Swaps in a nanobody against putative 40S ribosomal protein S15a

The target was the putative eukaryotic 40S ribosomal protein S15a.

Target sequence: MTMMSVLANALRCIAGAERRGKRQVLIRPSSKVVVKFLQVMQKHGYIGEFEIVDDHRAGKIVVNLNGRLNKCGAICPRFDCTARDFEKWVKNILPSRQFGFVVLTTSLGIMDHEEARARNTGGKVLGFFY

Starting nanobody, numbered sequentially along the chain: QLQLQESGPGLVKPSETLSLTCTVSGGSIKTDFVYWSWIRQPPGKGLEWIGHIYYSGIADYNPSLENRVTISVDTSKNQFSLKLSSVTAADTAVYYCARTHVTALYPWEFDYRGQGTLVTVSS

Predicted starting complex, target first:
């Protein structure tokens, strides 16, 4: 498994639980990348609140689901993406220009493509949600 | 119109290596935003994702198979391939090559798929 496997598995579990109509999903392990990705999703209202549970191991995350998430996933490999490339990524991976977000890791942190565009920064693509 | 065609032996002996090639025609394997994927369907069961490769050569595999599987790409021949080592009867399945979008989560999420080839593992 690659380092992206932790994020990919977490997002697959979230997407699967939302599709089944579950109101909560348990994610393990907890990682900083997963937590920051979830913070972006929560900021835009695609998931509810989530709680990090210290189990004295790798940790767990309990995520509340609100029925607003259609799909989410990690993209591997982590493609380079400059501020000029955002239109191309939005056009190719989101259902429309008005809905959904591409999530990037940048030198300024993990953020969605709208924040990255506003800060005129590029980075590497981590994944998407809509 | 893009077409994918599997080729390789239909019968493989236990403990040997299953080897398949997918030939892509009607389009280029050097395509952004897609993966070149192998999936299989054992008799009477659902689709199982084996793995995929991006045209740059970076691959990812089903964790249950990753110790036995190698996927490679040859952009000059417009082909990608599967090697699955140490096969058993449980590896008998119809094998498909497919093109899948980088946003696909599940094996049935492909935009193009080959017709499939039955590979039987039997002595």
């Amino acid at each position: 498994m690659t380092m992206m496997s932790v994020l990919a598995n977490a997002l697959r579990c979230i997407a699967g639980a939302e599709r089944r109509g579950k109101r909560q999903v348990l994610i393990r392990p907890s990682s900083k990348v997963v937590v920051k990705f979830l913070q972006v999703m929560q900021k835009h209202g695609y998931i509810g609140e989530f709680e990090i549970v210290d189990d004295h191991r790798a940790g767990k995350i309990v995520v509340n689901l609100n029925g607003r998430l259609n799909k989410c996933g990690a993209i591997c490999p982590r493609f380079d993406c400059t501020a000029r490339d955002f239109e191309k990524w939005v056009k190719n991976i989101l259902p429309s220009r008005q809905f959904g977000f591409v999530v990037l890791t940048t030198s300024l942190g993990i953020m969605d493509h709208e924040e990255a565009r506003a800060r005129n920064t590029g980075g590497k693509v981590l994944g998407f949600f809509y | 119109q893009l077409q994918l065609q599997e080729s390789g032996p239909g019968l493989v002996k236990p403990s040997e290596t299953l080897s398949l090639t997918c030939t892509v025609s009607g389009g280029s394997i050097k395509t952004d935003f897609v993966y070149w994927s192998w999936i299989r369907q054992p008799p009477g069961k659902g689709l199982e994702w084996i793995g995929h490769i991006y045209y740059s050569g970076i691959a990812d595999y089903n964790p249950s198979l990753e110790n036995r599987v190698t996927i490679s790409v040859d952009t000059s021949k417009n082909q990608f391939s599967l090697k699955l080592s140490s096969v058993t009867a449980a590896d008998t399945a119809v094998y498909y090559c497919a093109r899948t979008h980088v946003t696909a989560l599940y094996p049935w999420e492909f935009d193009y798929r080959g017709q499939g080839t039955l590979v039987t593992v039997s002595s």

All structures and binding outcomes here were computed predictions, not measurements.

Step 1. The L105I variant's predicted affinity was higher than that of the starting design. Both side chains at this CDR3 position rested against target K71, and binder D60 picked up a contact with target C76. Isoleucine branches closer to the backbone and may have steadied the loop, though the contacts left the cause unclear. This variant became the parent.

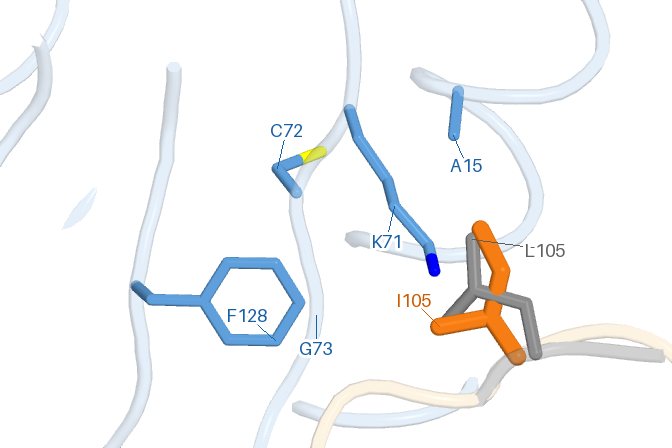
L105I near target A15, K71 and F128, with the old side chain gray, the new one orange and target residues blue. In every panel, a dashed line is a polar contact in that particular model; some don't hold up in repeat predictions, and the text doesn't count them.

Step 2. With E109->W, the binder was predicted to grip the target far worse. Binder E109, in CDR3, had formed a salt bridge with target K71, whereas the variant could not be placed reliably. A bulky, neutral indole cannot pair with lysine as a carboxylate does, which probably explained the loss. The parent was kept.

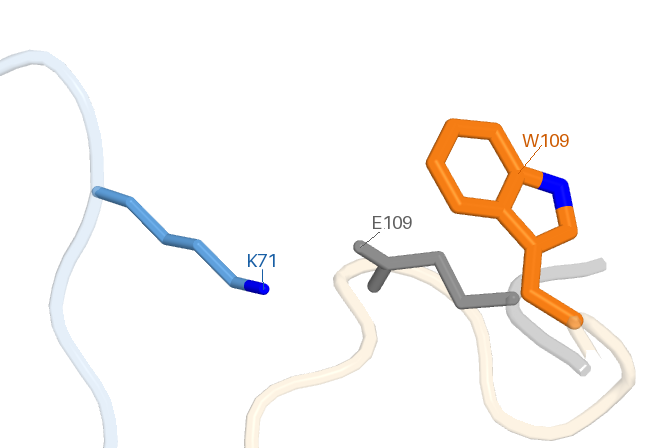
E109->W beside target K71.

Step 3. D60->G/T103->S/Y106->R likely made a far poorer binder than the parent. No dependable binding arrangement emerged. In the parent, CDR2 residue D60 had touched target C76, while in CDR3, T103 had nestled against target I93 and F128 and Y106 had hydrogen-bonded to target R19. Lost packing or repulsion between arginines could have contributed, but the swaps were not separated. None was kept.

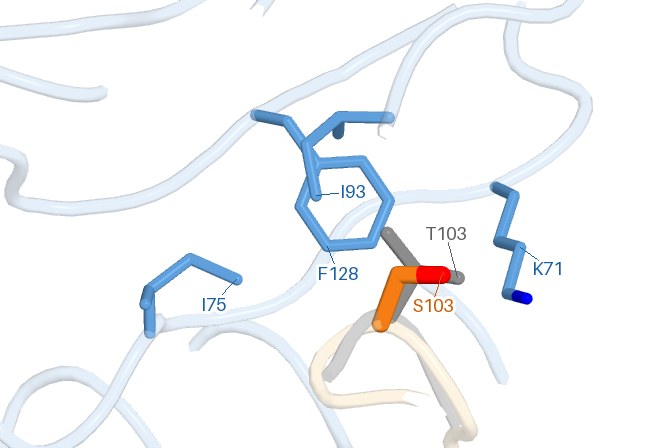
T103->S among target K71, I75, I93 and F128.

Step 4. Introducing V102->K greatly impaired modelled binding. This CDR3 valine had leaned on target I75, and lysine reached both I75 and F79. The longer reach put a charge against hydrophobic side chains, probably at a cost in lost hydration. The parent stayed.

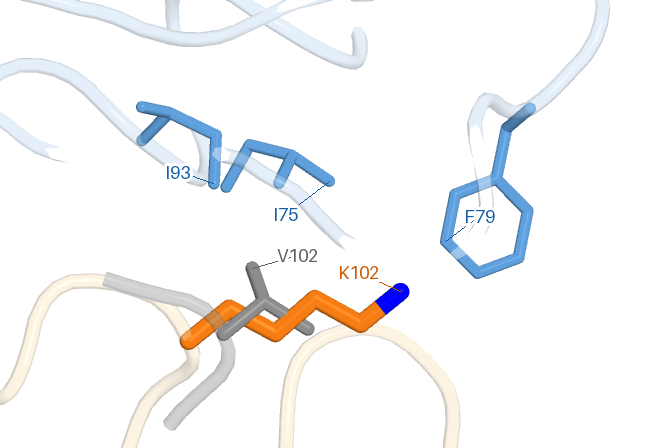
V102->K near target I75, F79 and I93.

Step 5. For Y106->F, the prediction was essentially no change in affinity. The ring lost its hydrogen bond to target R19 but still lay against that residue and also met target G16. Binder D60 slipped off target C76. The hydroxyl therefore seemed dispensable, but the swap was not carried forward.

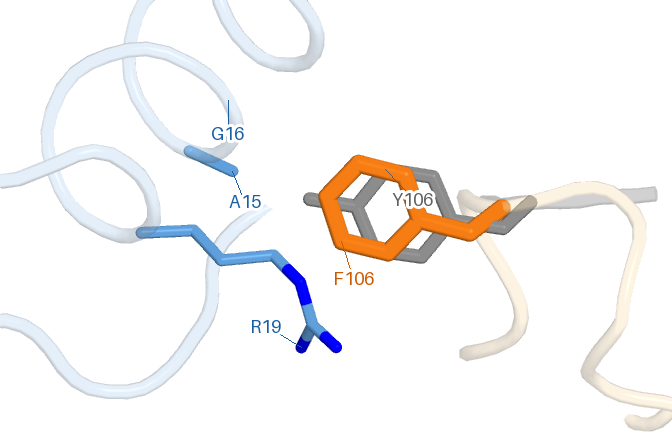
Y106->F beside target A15, G16 and R19.

Step 6. With Y35->D/E109->K, recognition of the target was expected to deteriorate sharply. Binder Y35, in CDR1, had contacted target C76 and hydrogen-bonded to its backbone, and the variant had no convincing placement. Aspartate was probably too short to stand in for tyrosine, while lysine would face a like charge at target K71. Either swap could have been responsible, and both were dropped.

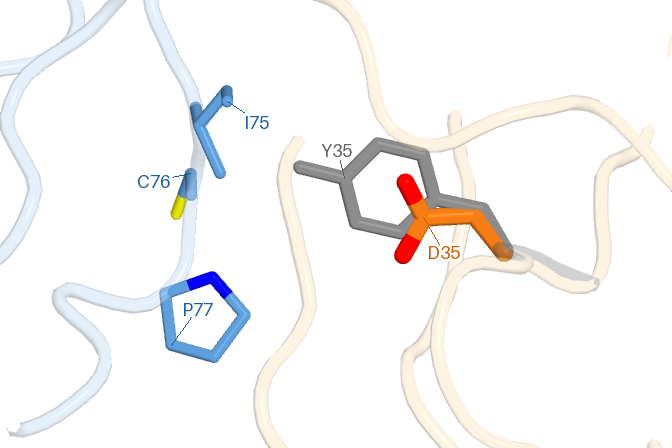
Y35->D, overlaid on the parent's pose, near target I75, C76 and P77.

Step 7. The F33->Y/V102->I/W108->E variant's computed affinity was higher than the parent's. In CDR1, Y33 kept phenylalanine's contacts with target K88, W89 and N92. Binder I102 held target I75 and extended to W89 and I93. In CDR3, W108 had lacked a steady partner, whereas E108 formed a salt bridge with target R19.

Binder Y106 also gained a hydrogen bond to the backbone of target A15, and binder D60 left target C76. The new charge pair and fuller hydrophobic packing were plausible contributors, though neither was isolated. All three swaps entered the parent.

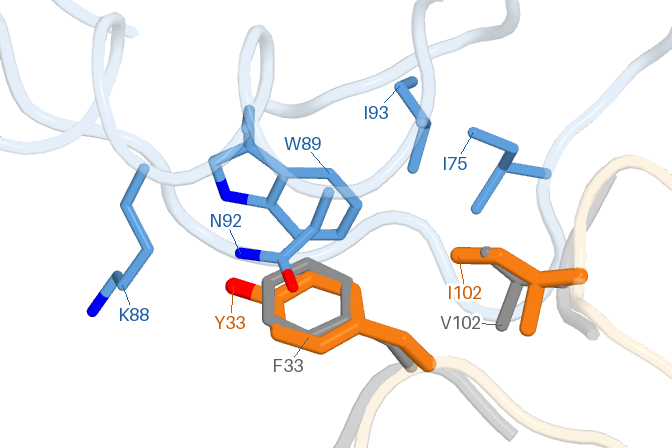
F33->Y/V102->I with target I75, K88, W89, N92 and I93.

Step 8. With D60->E/Y106->F, the binder gripped the target better in the prediction. Binder D60 had only grazed target S5 and A8, while the longer E60 settled against target C76. Binder F106 gave up the hydrogen bond to target A15 and lay along the helix at A15, G16 and R19. The target's N-terminus gained contacts too, with binder W49 and P63 meeting its M4 and binder Y61 its M1.

The neutral result for Y106->F in step 5 pointed toward D60->E, but that test had used a different parent. Both swaps were carried forward.

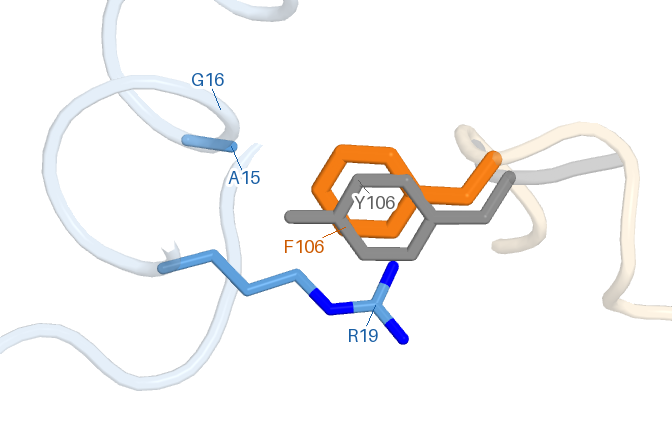
Y106->F alongside target A15, G16 and R19.

Step 9. A59->T likely gave a poorer binder than the parent. This CDR2 alanine had shared a backbone-to-backbone hydrogen bond with target T2, whereas threonine merely brushed target C76. Binder W49, Y61 and P63 lost their contacts with target M1 and M4. The larger, branched side chain may have kept the target's N-terminus from lying close. Alanine stayed.

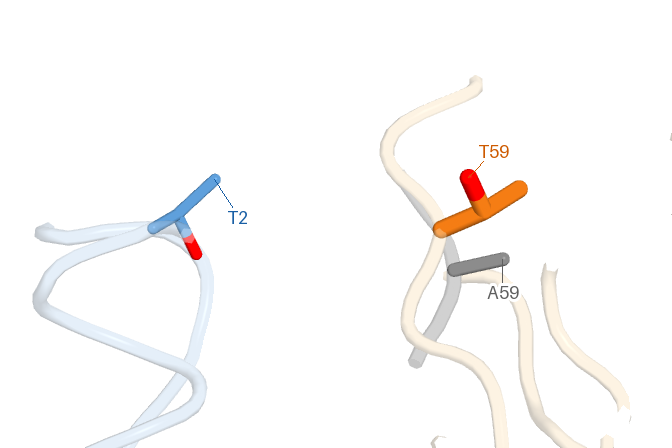
A59->T beside target T2.

Step 10. When introduced into the parent, E60->M/I102->V impaired predicted binding. Binder M60 kept target C76 and added A8. However, binder I102 had been resting on target I75 and F79, and valine made only glancing contacts. Binder W49, Y61 and P63 again lost their contacts with target M1 and M4. Reduced bulk at 102 or the missing carboxylate at 60 could have mattered, and neither swap was kept.

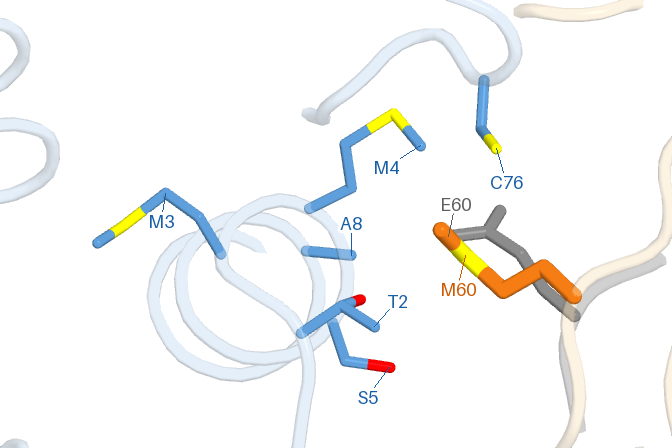
E60->M near target M4, S5, A8 and C76.

Step 11. For I105->F/F106->Y, the predicted outcome was a large loss of affinity. Binder residue 105 moved from target K71 to R12, and residue 106 kept target R19 but left A15 and G16. Binder T70 lost target M1. Since tyrosine had served at 106 in earlier parents, the bulky ring at 105 was the likelier cause, though it was not tested alone. The parent was unchanged.

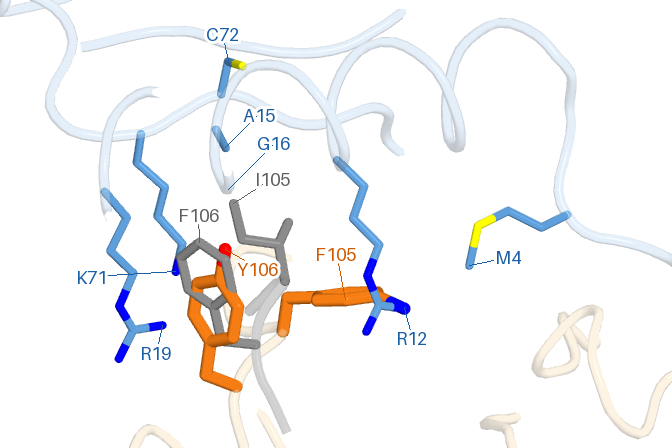
I105->F/F106->Y with target R12, A15, G16, R19 and K71.

Step 12. After T103->N, recognition of the target was predicted to deteriorate. The backbone hydrogen bond to target K71 and the contact with target F128 survived, but packing against target I93 gave way to a hydrogen bond with its backbone. The added polar bond apparently did not repay the lost fit of threonine and its methyl group. Threonine was retained.

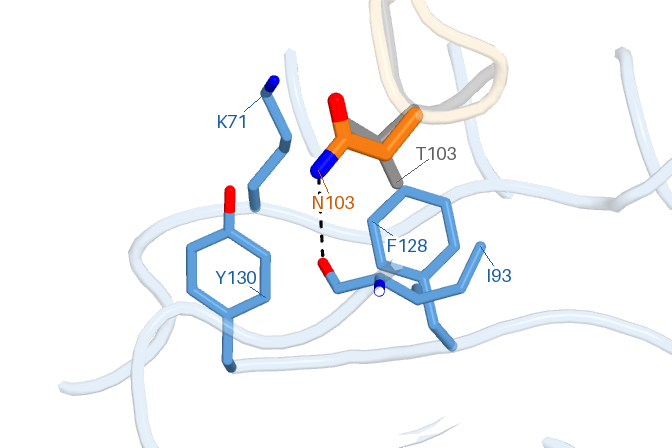
T103->N among target K71, I93, F128 and Y130.

Step 13. The E60->M/H101->T variant's modelled affinity was far lower than the parent's. Binder M60 again touched target A8 and C76. In CDR3, H101 had hydrogen-bonded to the backbone of target N92 and rested on I93, while the shorter threonine found no lasting partner. Binder Y61 and T70 let go of target M1. The drop exceeded that of step 10, which shared E60->M, suggesting that histidine mattered. Both swaps were discarded.

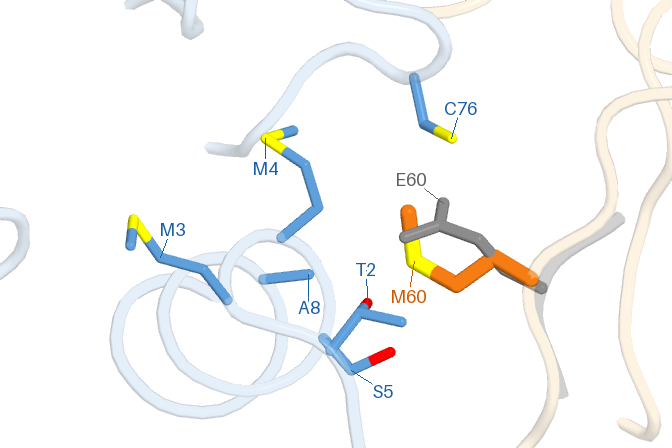
E60->M with target T2, M4, A8 and C76.

Step 14. With T103->L/E108->D, the binder's computed grip was far worse. Binder L103 kept threonine's contacts and added target I75, and binder D108 still paired with target R19. Binder I105 gained a backbone hydrogen bond to target R12, but binder H101 lost its bond to target N92, and binder Y61 and T70 left target M1. A larger leucine or a shorter acid may have shifted CDR3 at the expense of other contacts. The parent stood.

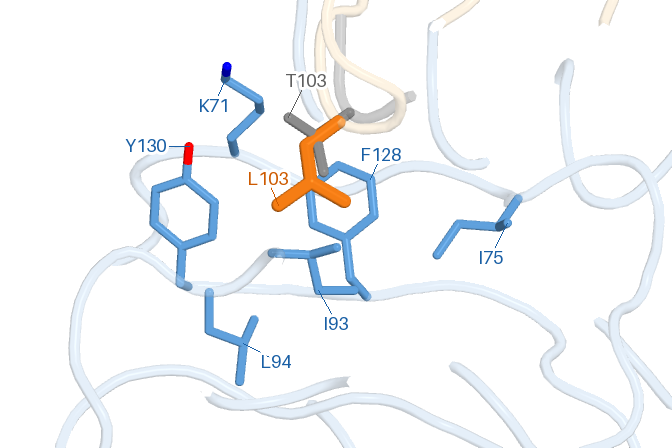
T103->L among target K71, I75, I93 and F128.

Step 15. A104->S likely left binding on par with the parent. Both side chains at this CDR3 position only skimmed target K71, so the hydroxyl probably had little to engage. Binder I105 gained a backbone hydrogen bond to target R12, and binder T70 lost target M1. The swap was not kept.

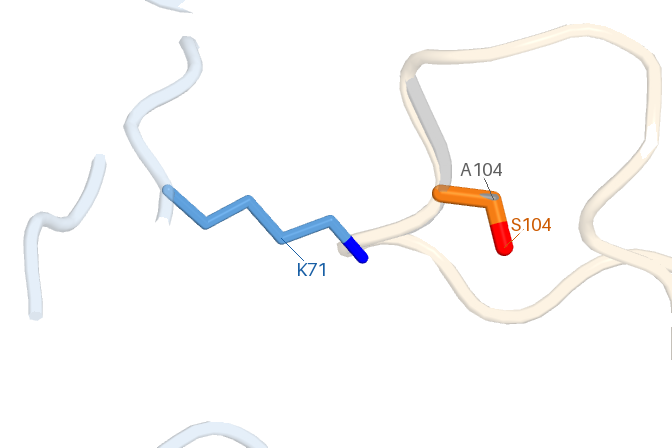
A104->S beside target K71.

The best design was the one from step 8, carrying F33->Y/D60->E/V102->I/L105->I/Y106->F/W108->E. It was predicted to bind far better than the start, with a confidently modelled interface.

Final sequence: QLQLQESGPGLVKPSETLSLTCTVSGGSIKTDYVYWSWIRQPPGKGLEWIGHIYYSGIAEYNPSLENRVTISVDTSKNQFSLKLSSVTAADTAVYYCARTHITAIFPEEFDYRGQGTLVTVSS

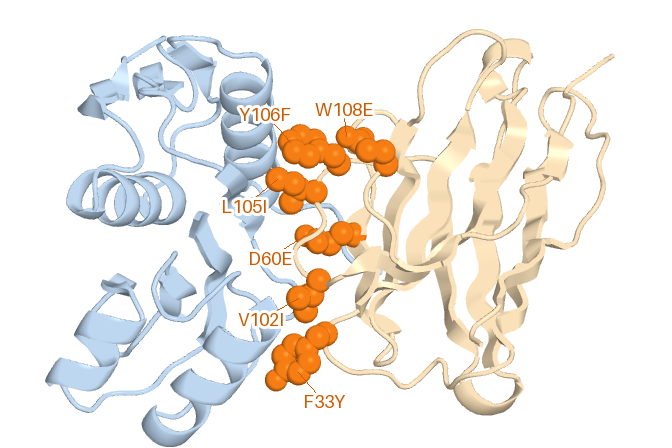
The whole final complex, with the target pale blue, the binder pale orange and side chains that differ from the start as orange spheres.

The predictions favored a CDR3 that combined closely fitted side chains with acids facing the target's basic residues. Binder I102 suited the hydrophobic target I75 and F79, compact T103 suited target I93 and F128, and H101 reached the backbone of target N92. Binder I105 lay against target K71, and an aromatic ring at 106 covered the target helix around R19. Binder E108 and E109 paired with target R19 and K71, respectively.

Outside CDR3, the favored binder had an aromatic residue at 33 against target W89 and N92, Y35 and E60 at target C76, and the unvaried Y54 and I58 at target P77. A small A59 appeared to let CDR2 and the nearby framework hold the target's N-terminus.

The predictions disfavored lysine at binder position 102, threonine at 59, asparagine at 103 and loss of the acid at 109. Combined swaps also cautioned against extra bulk at 103 or 105 and against replacing binder Y35, E60 or H101. An added contact or hydrogen bond did not by itself mean better predicted binding.